# Side-chain substitutions in a minibinder against an EfeO-type cupredoxin-like domain

The target was a bacterial EfeO-type cupredoxin-like domain-containing protein.

Target sequence: MRNRFLPLFAALAIVGNVHAATPEAALAIKNHQFEPSELRVPAGQRIKLVVHNQDNTAEEFESHKMNREKVIPGGAKATIYIGPLKPGRYEFFGEYNEATAKGVVIAE

Starting minibinder sequence: QLSEIIRRLLRPGYRPDFEQNPALAAAAAAADAADYENNTLFYFDENGPSVVTLTEEEFAEFLEEKRRLRERRRQ

Co-folded model of the target and the binder:
Amino acid sequence: MRNRFLPLFAALAIVGNVHAATPEAALAIKNHQFEPSELRVPAGQRIKLVVHNQDNTAEEFESHKMNREKVIPGGAKATIYIGPLKPGRYEFFGEYNEATAKGVVIAE
Amino acid sequence: QLSEIIRRLLRPGYRPDFEQNPALAAAAAAADAADYENNTLFYFDENGPSVVTLTEEEFAEFLEEKRRLRERRRQ
């Protein structure tokens, strides 16, 4: 009778799950336009919205339905917390380029 | 009403020139980093950059006044 010893492959589980559960969403501003112009987020949750202004001039994120306004220097990022939102459509725009810098957050 | 405070903060034609003023851009970044409750409004005047903390109601009044000013400019 032969004894067999198999080396155990110890899988090291990395337990580095110190996550904040706040969903994050991203917007960019390029050529005086928000990208994407339609942003989907989960309804009923607070969302960390990061806006990166990739233009070299200032722009704004403004929404009356979400009660938010922030001016963002050229090249900068800004953090805007939105929600919890009821399901629906929440328009936003940039005041400095209203004709092009606009979009909608869709909460579902 | 709190609209008088909001009107002091709103000056028609005000647009910050962050590109030519790095100190102003730095102040805006600091205000953003401190605005974890979404209740701080960044502005600057003849004395330089400042921040003001608004209640949710005051913030809604600020946005409504901005809307009225834009409507007037549209004709």

All structures were predicted, and every effect on binding was computed from the modelled interface rather than measured.

1. Ala28Tyr and Asn38Asp together increased predicted affinity. In the binder's second helix, Tyr28 kept alanine's contact with target Pro73. Loop residue Asp38 still lay against target Arg68 and Tyr81, but exchanged a hydrogen bond to the Tyr81 backbone for salt bridges with Arg46 and Arg68. A carboxylate plausibly suited this basic patch, although its contribution could not be separated from the tyrosine's. This variant became the parent.

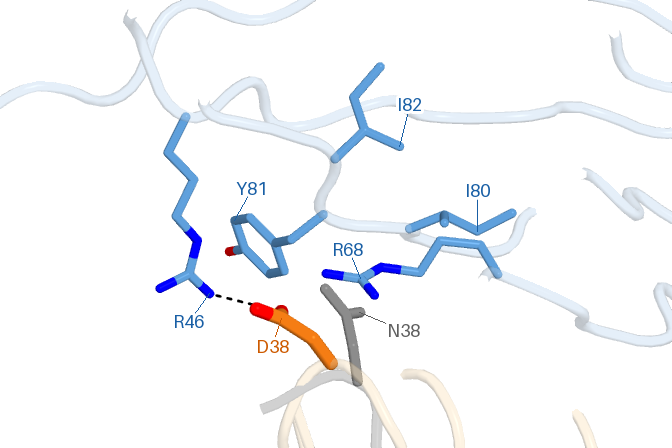
Asn38Asp near target Arg46, Arg68 and Tyr81, with the old side chain gray, the new one orange and target residues blue. These views use one predicted model apiece and draw its polar contacts as dashes; some don't hold up in repeat predictions, and the text doesn't count them.

2. Asp35Tyr, Glu64Asp and Lys66Met were strongly disfavored by the calculation, which could not place the binder reliably. In the parent, Asp35 and Glu64 only grazed the target, whereas Lys66, in the third helix, formed salt bridges with target Glu60, Glu62, Glu69 and Glu95. Methionine has similar reach but no charge, making it the likeliest cause. The parent was retained.

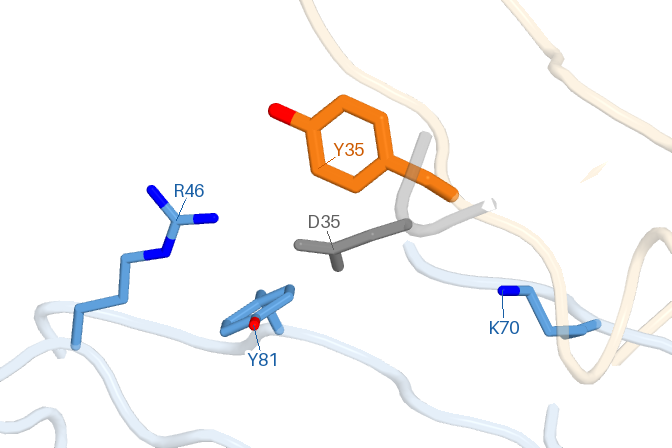
Asp35Tyr, overlaid on the parent's pose, near target Arg46, Lys70 and Tyr81.

3. With Pro12Glu, Phe18Tyr and Asp35Gly, the design ranked better. Binder loop residue Phe18 had rested on target Ala58, Val71 and Pro73; tyrosine covered Val71, Ile72 and Pro73 and hydrogen-bonded to the Val71 backbone. Nearby, binder Pro16 gained contacts with target Val71 and Tyr96, while binder Asp32 lost its salt bridge to target Lys70. Neither Glu12 nor Gly35 made a lasting contact, which pointed to a better-seated loop around Tyr18 without proving it. All three substitutions were carried forward.

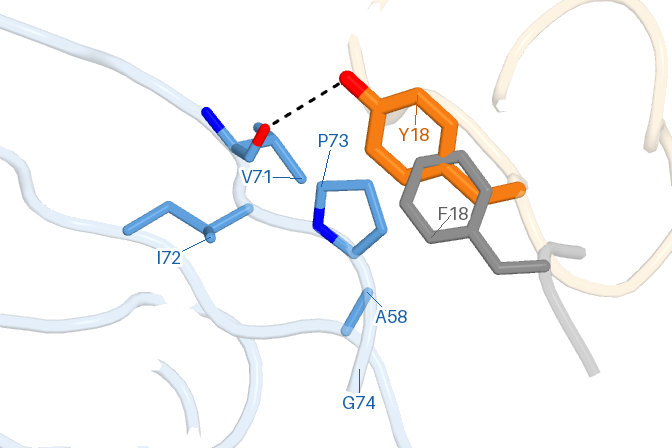
Phe18Tyr beside target Ala58, Val71, Ile72 and Pro73.

4. The predicted effect of Glu64Gly, Arg67Ser and Arg70Asp was negative. Binder Arg70 had paired with target Glu62 and Glu95 and leaned on Phe93; aspartate instead brought a negative charge close to Glu95. Ser67 kept little of arginine's contact with target His64, and binder position 64 remained marginal. Charge repulsion offered the simplest explanation, though glycine may also have loosened the helix. Variant 3 remained the parent.

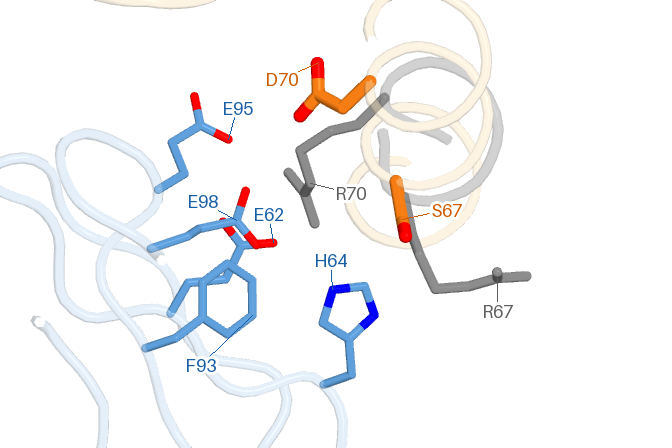
Arg70Asp and Arg67Ser with target Glu62, His64, Phe93 and Glu95.

5. Arg15Glu with Lys66Gly sharply decreased predicted affinity, and no dependable binding mode emerged. Binder Arg15 had lain against target Tyr96, and Lys66 had engaged the target's glutamate cluster. Both substitutions made the binder more negative near an acidic surface, a probable electrostatic penalty. Neither was kept.

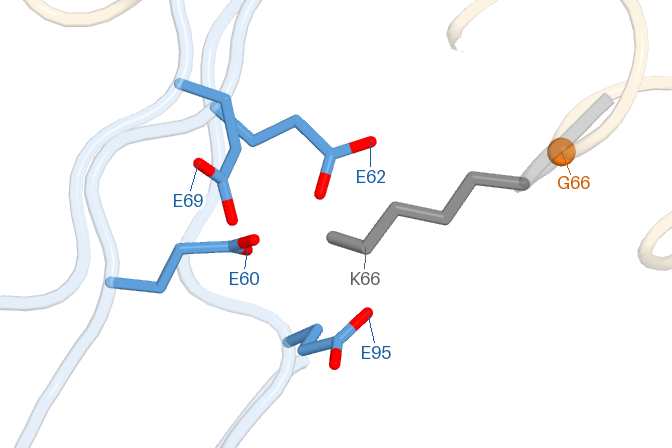
Lys66Gly, overlaid on the parent's pose, among target Glu60, Glu62, Glu69 and Glu95.

6. The variant carrying Tyr28Ile, Lys66Thr and Arg67Asn ranked far worse and was discarded, its position on the target uncertain. The parent's Tyr28 had touched target Pro73 and hydrogen-bonded to the Lys77 backbone, a bond that an isoleucine side chain cannot make. The other substitutions put short, neutral residues opposite the target's glutamates and His64, so separate parts of the interface may have suffered at once.

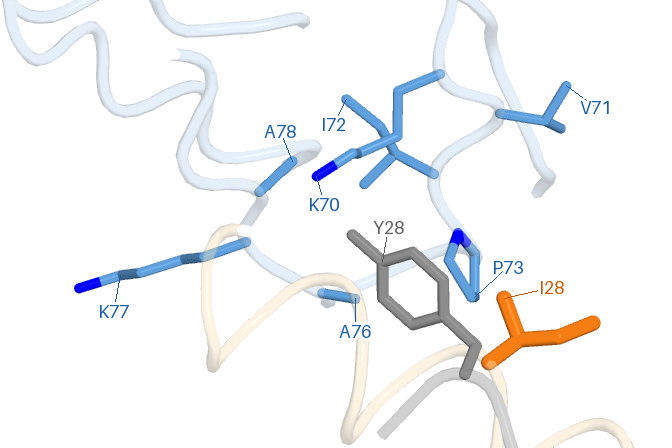
Tyr28Ile, overlaid on the parent's pose, near target Ile72, Pro73 and Lys77.

7. Arg15Tyr, Leu63Arg and Arg70Lys were predicted to be highly deleterious. In place of leucine's packing on target Glu62, Asn67 and Glu69, Arg63 made hydrogen bonds to Ser63, His64 and Asn67 and a salt bridge to Glu69. Binder Tyr15 left target Tyr96 for the Glu69 backbone, and binder Lys70 held target Glu95 but not Glu62 or Phe93. The binder also shifted, losing contacts with target Val71 and Pro73. The new polar bonds apparently could not offset these losses, and the parent stood.

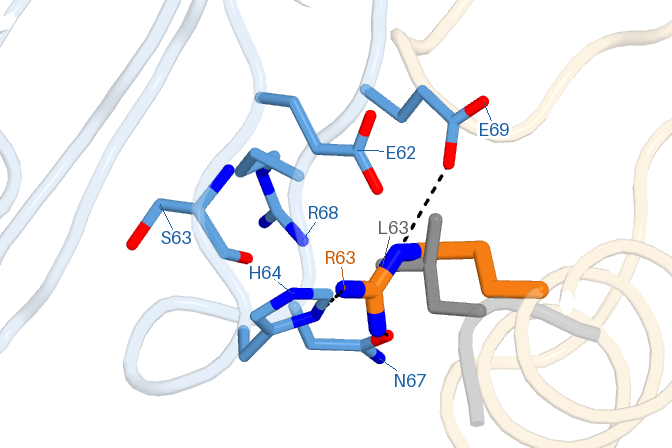
Leu63Arg among target Ser63, His64, Asn67 and Glu69.

8. Ala29Glu, Phe44Leu and Phe59Gln greatly increased predicted affinity. In the binder's third helix, Phe59 had spanned target Asn67, Arg68 and Glu69, whereas glutamine touched only Asn67. Glu29 merely brushed target Ala76, and strand position 44 had no persistent contact before or after. The gains appeared elsewhere: binder Tyr28 reached target Ile72, while binder Leu63 packed against target His64 and Arg67 hydrogen-bonded to it. Removing a bulky ring from a polar surface may have let the binder settle, but the substituted residues' own contacts did not explain so large an effect. This variant became the new parent.

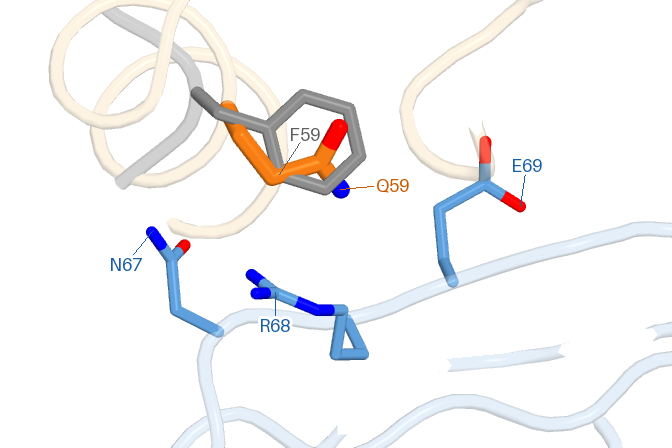
Phe59Gln beside target Asn67, Arg68 and Glu69.

9. Glu29Asp, Asn39Trp and Glu56Asp had a strongly negative predicted effect and left the complex poorly defined. Binder Glu56 had hydrogen-bonded to target Asn67 and paired with Arg68, interactions that aspartate, a methylene shorter, might not reach. Binder positions 29 and 39 had been peripheral, although tryptophan at 39 could have crowded the same target residues. The substitutions were dropped.

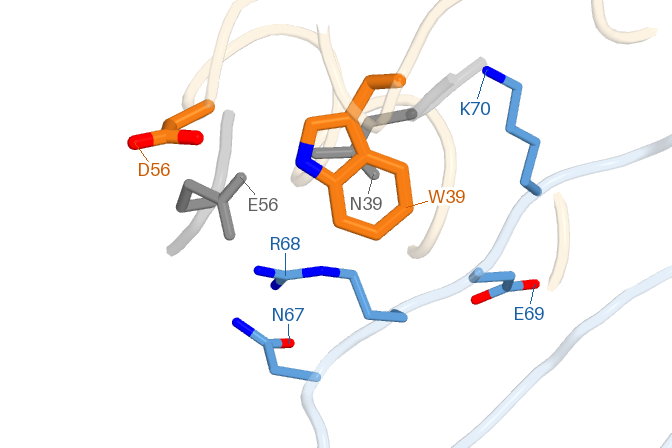
Glu56Asp and Asn39Trp near target Asn67 and Arg68.

10. Asn39Tyr combined with Leu63Tyr ranked far below the parent, with no trustworthy placement. Binder Leu63 had fitted among target Glu62, His64, Asn67 and Glu69, where an aromatic ring may have been too large. However, binder Asn39, which only skimmed the target, was again enlarged and could equally have been responsible.

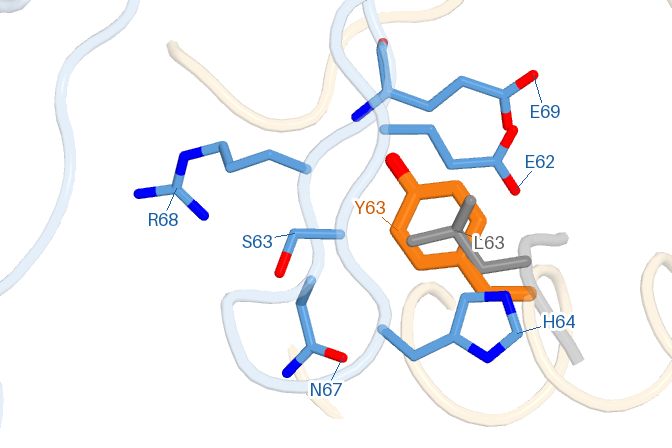
Leu63Tyr among target Glu62, His64, Asn67 and Glu69.

11. Tyr28Gln, Ala60Tyr and Leu63Tyr were heavily disfavored, and the calculation settled on no clear arrangement. The parent's Tyr28 had covered target Lys70, Ile72, Pro73 and Ala76, a surface that glutamine would be unlikely to match. Binder Ala60 had approached closely enough for its backbone to hydrogen-bond to target Asn67, so tyrosines at 60 and 63 may have held the helix away. The parent was unchanged.

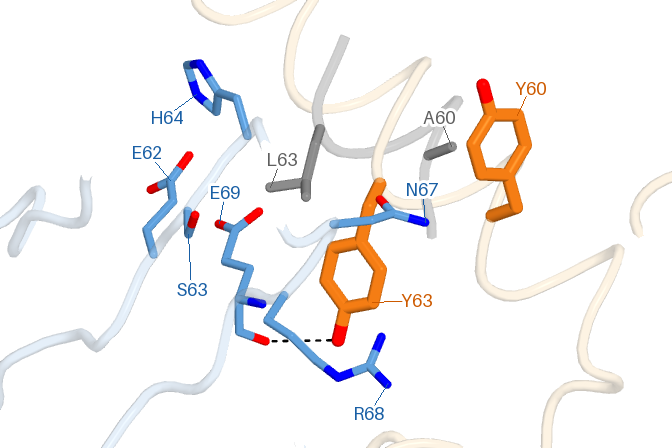
Leu63Tyr and Ala60Tyr facing target His64, Asn67 and Glu69.

12. On introduction of Pro16Lys and Arg67Phe, predicted affinity fell steeply. Binder Lys16 lost proline's contacts with target Val71 and Tyr96, and nearby Tyr18 lost its hydrogen bond to the target backbone, suggesting that the rigid proline had organized the loop. Phe67 still lay against target His64 but could not hydrogen-bond to it. The salt bridge from binder Asp32 to target Lys70 returned without rescuing the variant, which was set aside.

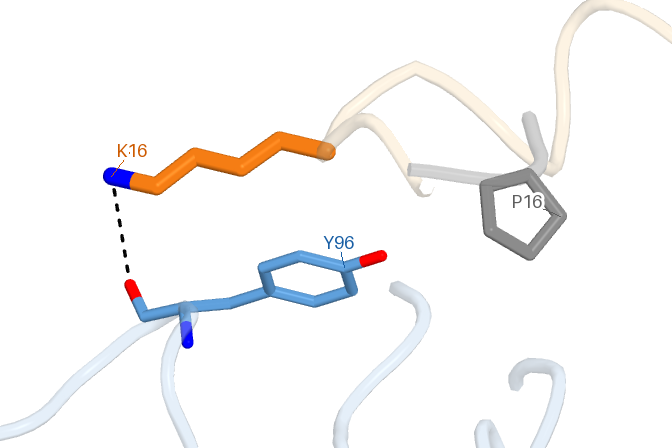
Pro16Lys and target Tyr96, with the parent binder overlaid on the variant's pose.

13. Tyr14Val, Arg15Glu and Arg74Asn were predicted to be very deleterious, and the binding geometry was unresolved. Binder Tyr14 had made only glancing contacts, but Arg15 had rested on target Tyr96 and Arg74 had paired with target Glu98. Losing both arginines probably eroded charge complementarity along this acidic loop. Variant 8 remained the parent.

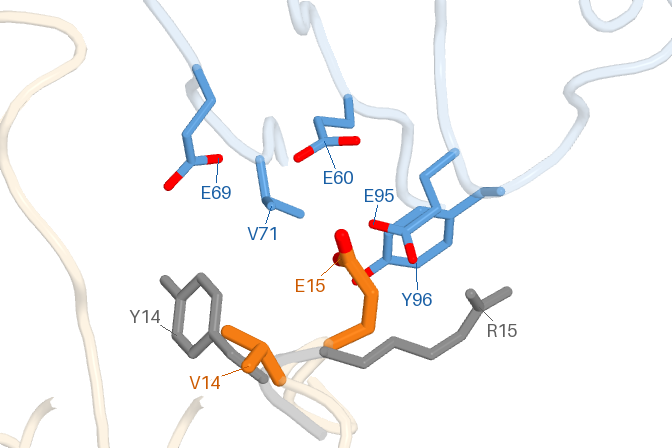
Arg15Glu and Tyr14Val, overlaid on the parent's pose, near target Val71, Glu95 and Tyr96.

14. Tyr18Phe, Asp32Ala and Gln59Phe produced a much worse ranking. Lacking the hydroxyl, binder Phe18 stayed on target Val71 and Pro73 but lost the backbone hydrogen bond. Phe59 met target Glu69, and the contacts gained with target Ile72 and His64 in variant 8 disappeared. Asp32 had contributed little direct contact. The result supported Tyr18 and Gln59, which were retained, without isolating either.

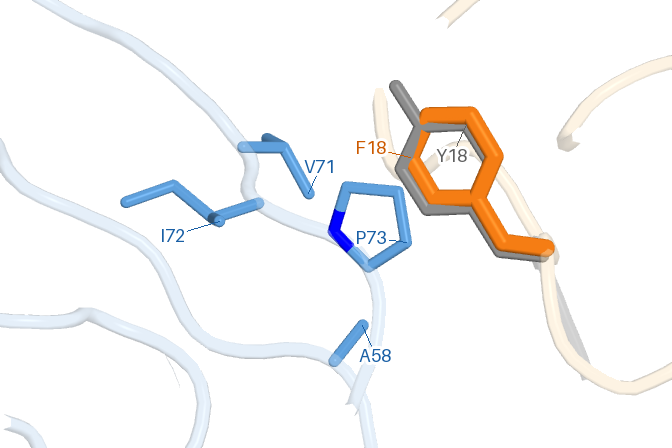
Tyr18Phe beside target Val71, Ile72 and Pro73.

15. For Glu19Tyr, Glu37Arg and Leu63Phe, the predicted effect was markedly negative, and the binder could not be located with confidence. Its Glu19 had touched target Thr57, and its Glu37 had lain near target Lys70, which arginine might repel. Phenylalanine again put a larger residue at binder position 63, consistent with limited room there. None was adopted.

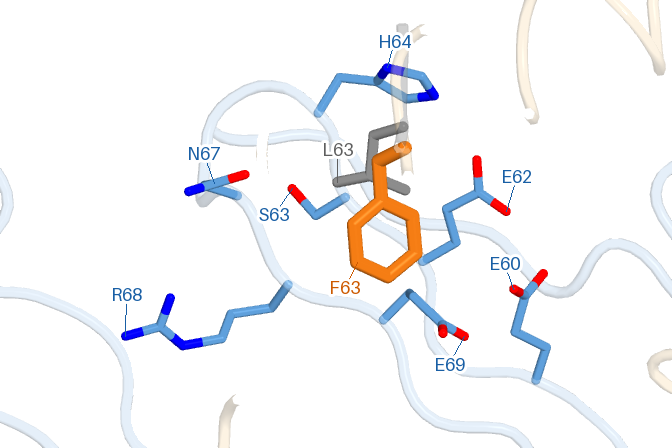
Leu63Phe, overlaid on the parent's pose, among target Glu62, His64, Asn67 and Glu69.

16. Pro16Leu and Asp32Tyr lowered predicted affinity substantially, gave no credible complex and were rejected. Leucine preserved hydrophobicity beside target Val71 but lacked proline's backbone constraint, which may have been what mattered. Alternatively, tyrosine may have been too bulky where binder Asp32 had skirted target Lys77, Ala78 and Thr79.

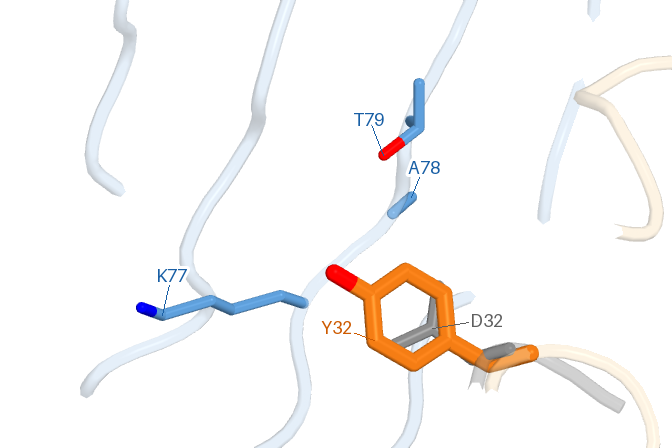
Asp32Tyr, overlaid on the parent's pose, along target Lys77, Ala78 and Thr79.

17. The combination of Glu19Asp, Asp38Met and Lys66Asn was strongly disfavored, its orientation left in doubt. The parent's Asp38 had paired with target Arg68, touched Ile80 and hydrogen-bonded to the Tyr81 backbone, while its Lys66 had bridged target Glu60, Glu62 and Glu95. Neutralizing both probably mattered more than shortening binder Glu19 beside target Thr57. The parent was kept.

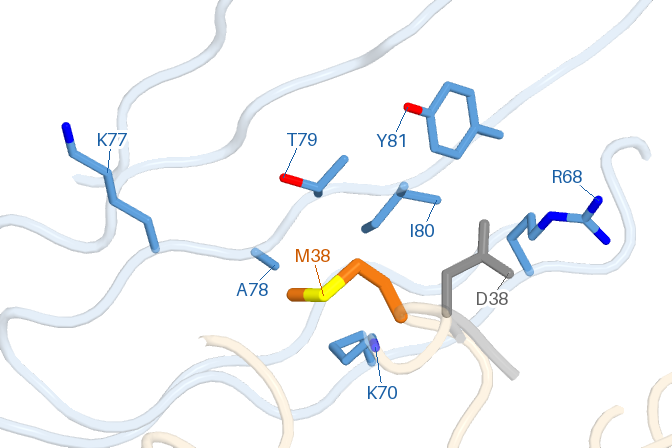
Asp38Met, overlaid on the parent's pose, near target Arg68, Ile80 and Tyr81.

18. Phe62Trp, Arg70Glu and Arg73Lys ranked far worse than the parent and yielded no reliable model. Binder Phe62 and Arg73 had scarcely reached the target. Arg70, by contrast, had paired with target Glu62 and Glu95, hydrogen-bonded to His64 and lain against Phe93. As in variant 4, charge reversal was the likely liability.

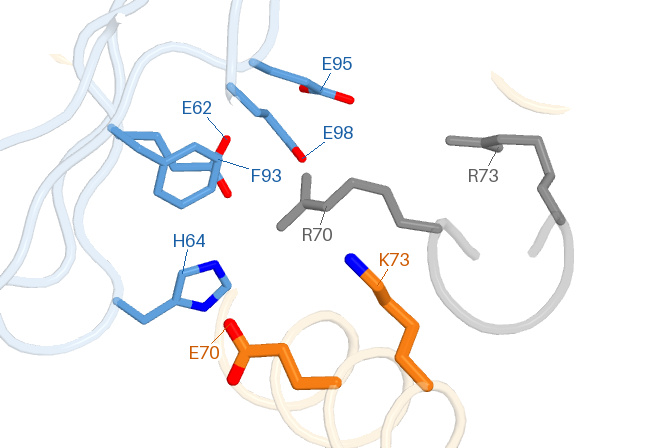
Arg70Glu and Arg73Lys, overlaid on the parent's pose, near target Glu62, His64 and Glu95.

19. Arg15His with Leu41Pro was predicted to be severely deleterious, and its binding mode was indeterminate. Histidine, shorter and mostly uncharged, may have replaced arginine poorly against target Tyr96. Binder Leu41 had only brushed target Glu69, but it lay in a strand, where proline could disturb the binder's own fold. Neither substitution was carried forward.

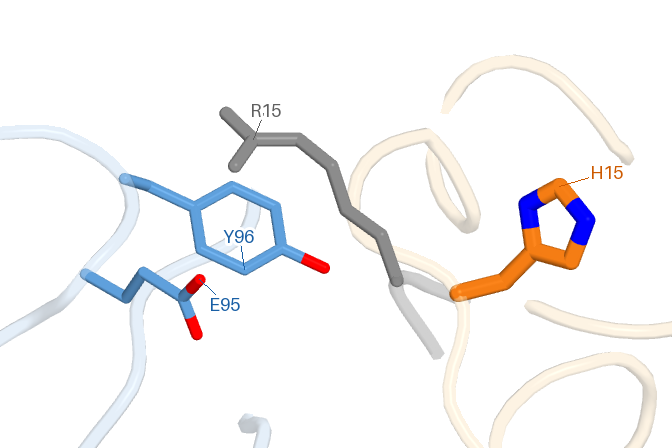
Arg15His, overlaid on the parent's pose, beside target Glu95 and Tyr96.

Variant 8 was the best design overall, ranking far above the start with a confidently predicted interface. It carried Pro12Glu, Phe18Tyr, Ala28Tyr, Ala29Glu, Asp35Gly, Asn38Asp, Phe44Leu and Phe59Gln.

Final sequence: QLSEIIRRLLREGYRPDYEQNPALAAAYEAADAAGYEDNTLFYLDENGPSVVTLTEEEQAEFLEEKRRLRERRRQ

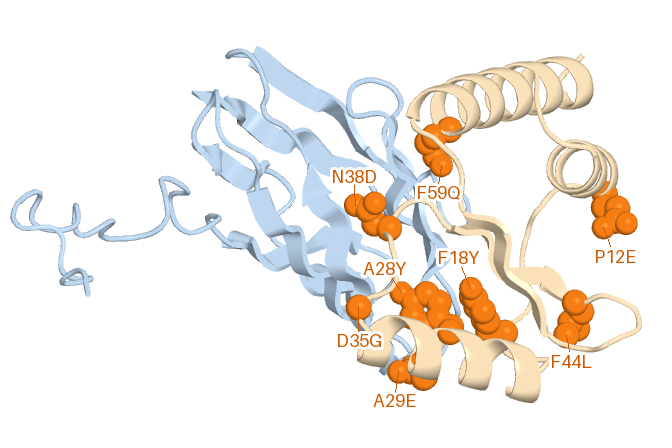
The final complex, with the target pale blue, the binder pale orange and side chains that differ from the start as orange spheres.

Because substitutions always came in groups, the preferences at single positions were inferred. The predictions favored a binder helix presenting long, basic side chains to the target's acidic surface: Lys66 and Arg70 at the cluster of Glu60, Glu62 and Glu95, Arg74 at Glu98, and Arg67 at neighboring His64. Target Arg68 called for the opposite charge, supplied by binder Asp38 and Glu56. Around target Asn67, the favored binder residues were of modest bulk: polar Gln59, small Ala60 and aliphatic Leu63.

Along the target segment from Val71 to Lys77, the predictions favored tyrosines at binder positions 18 and 28, each combining ring packing with a hydrogen bond to the target backbone. Binder Arg15 and Pro16 held the loop against target Tyr96.

The calculation disfavored variants that removed or reversed the binder's interfacial charges, enlarged positions 39, 60 or 63, replaced Pro16, or put proline into the strand. Additional salt bridges brought no net predicted benefit when contacts with the target's Val71 to Pro73 patch were lost.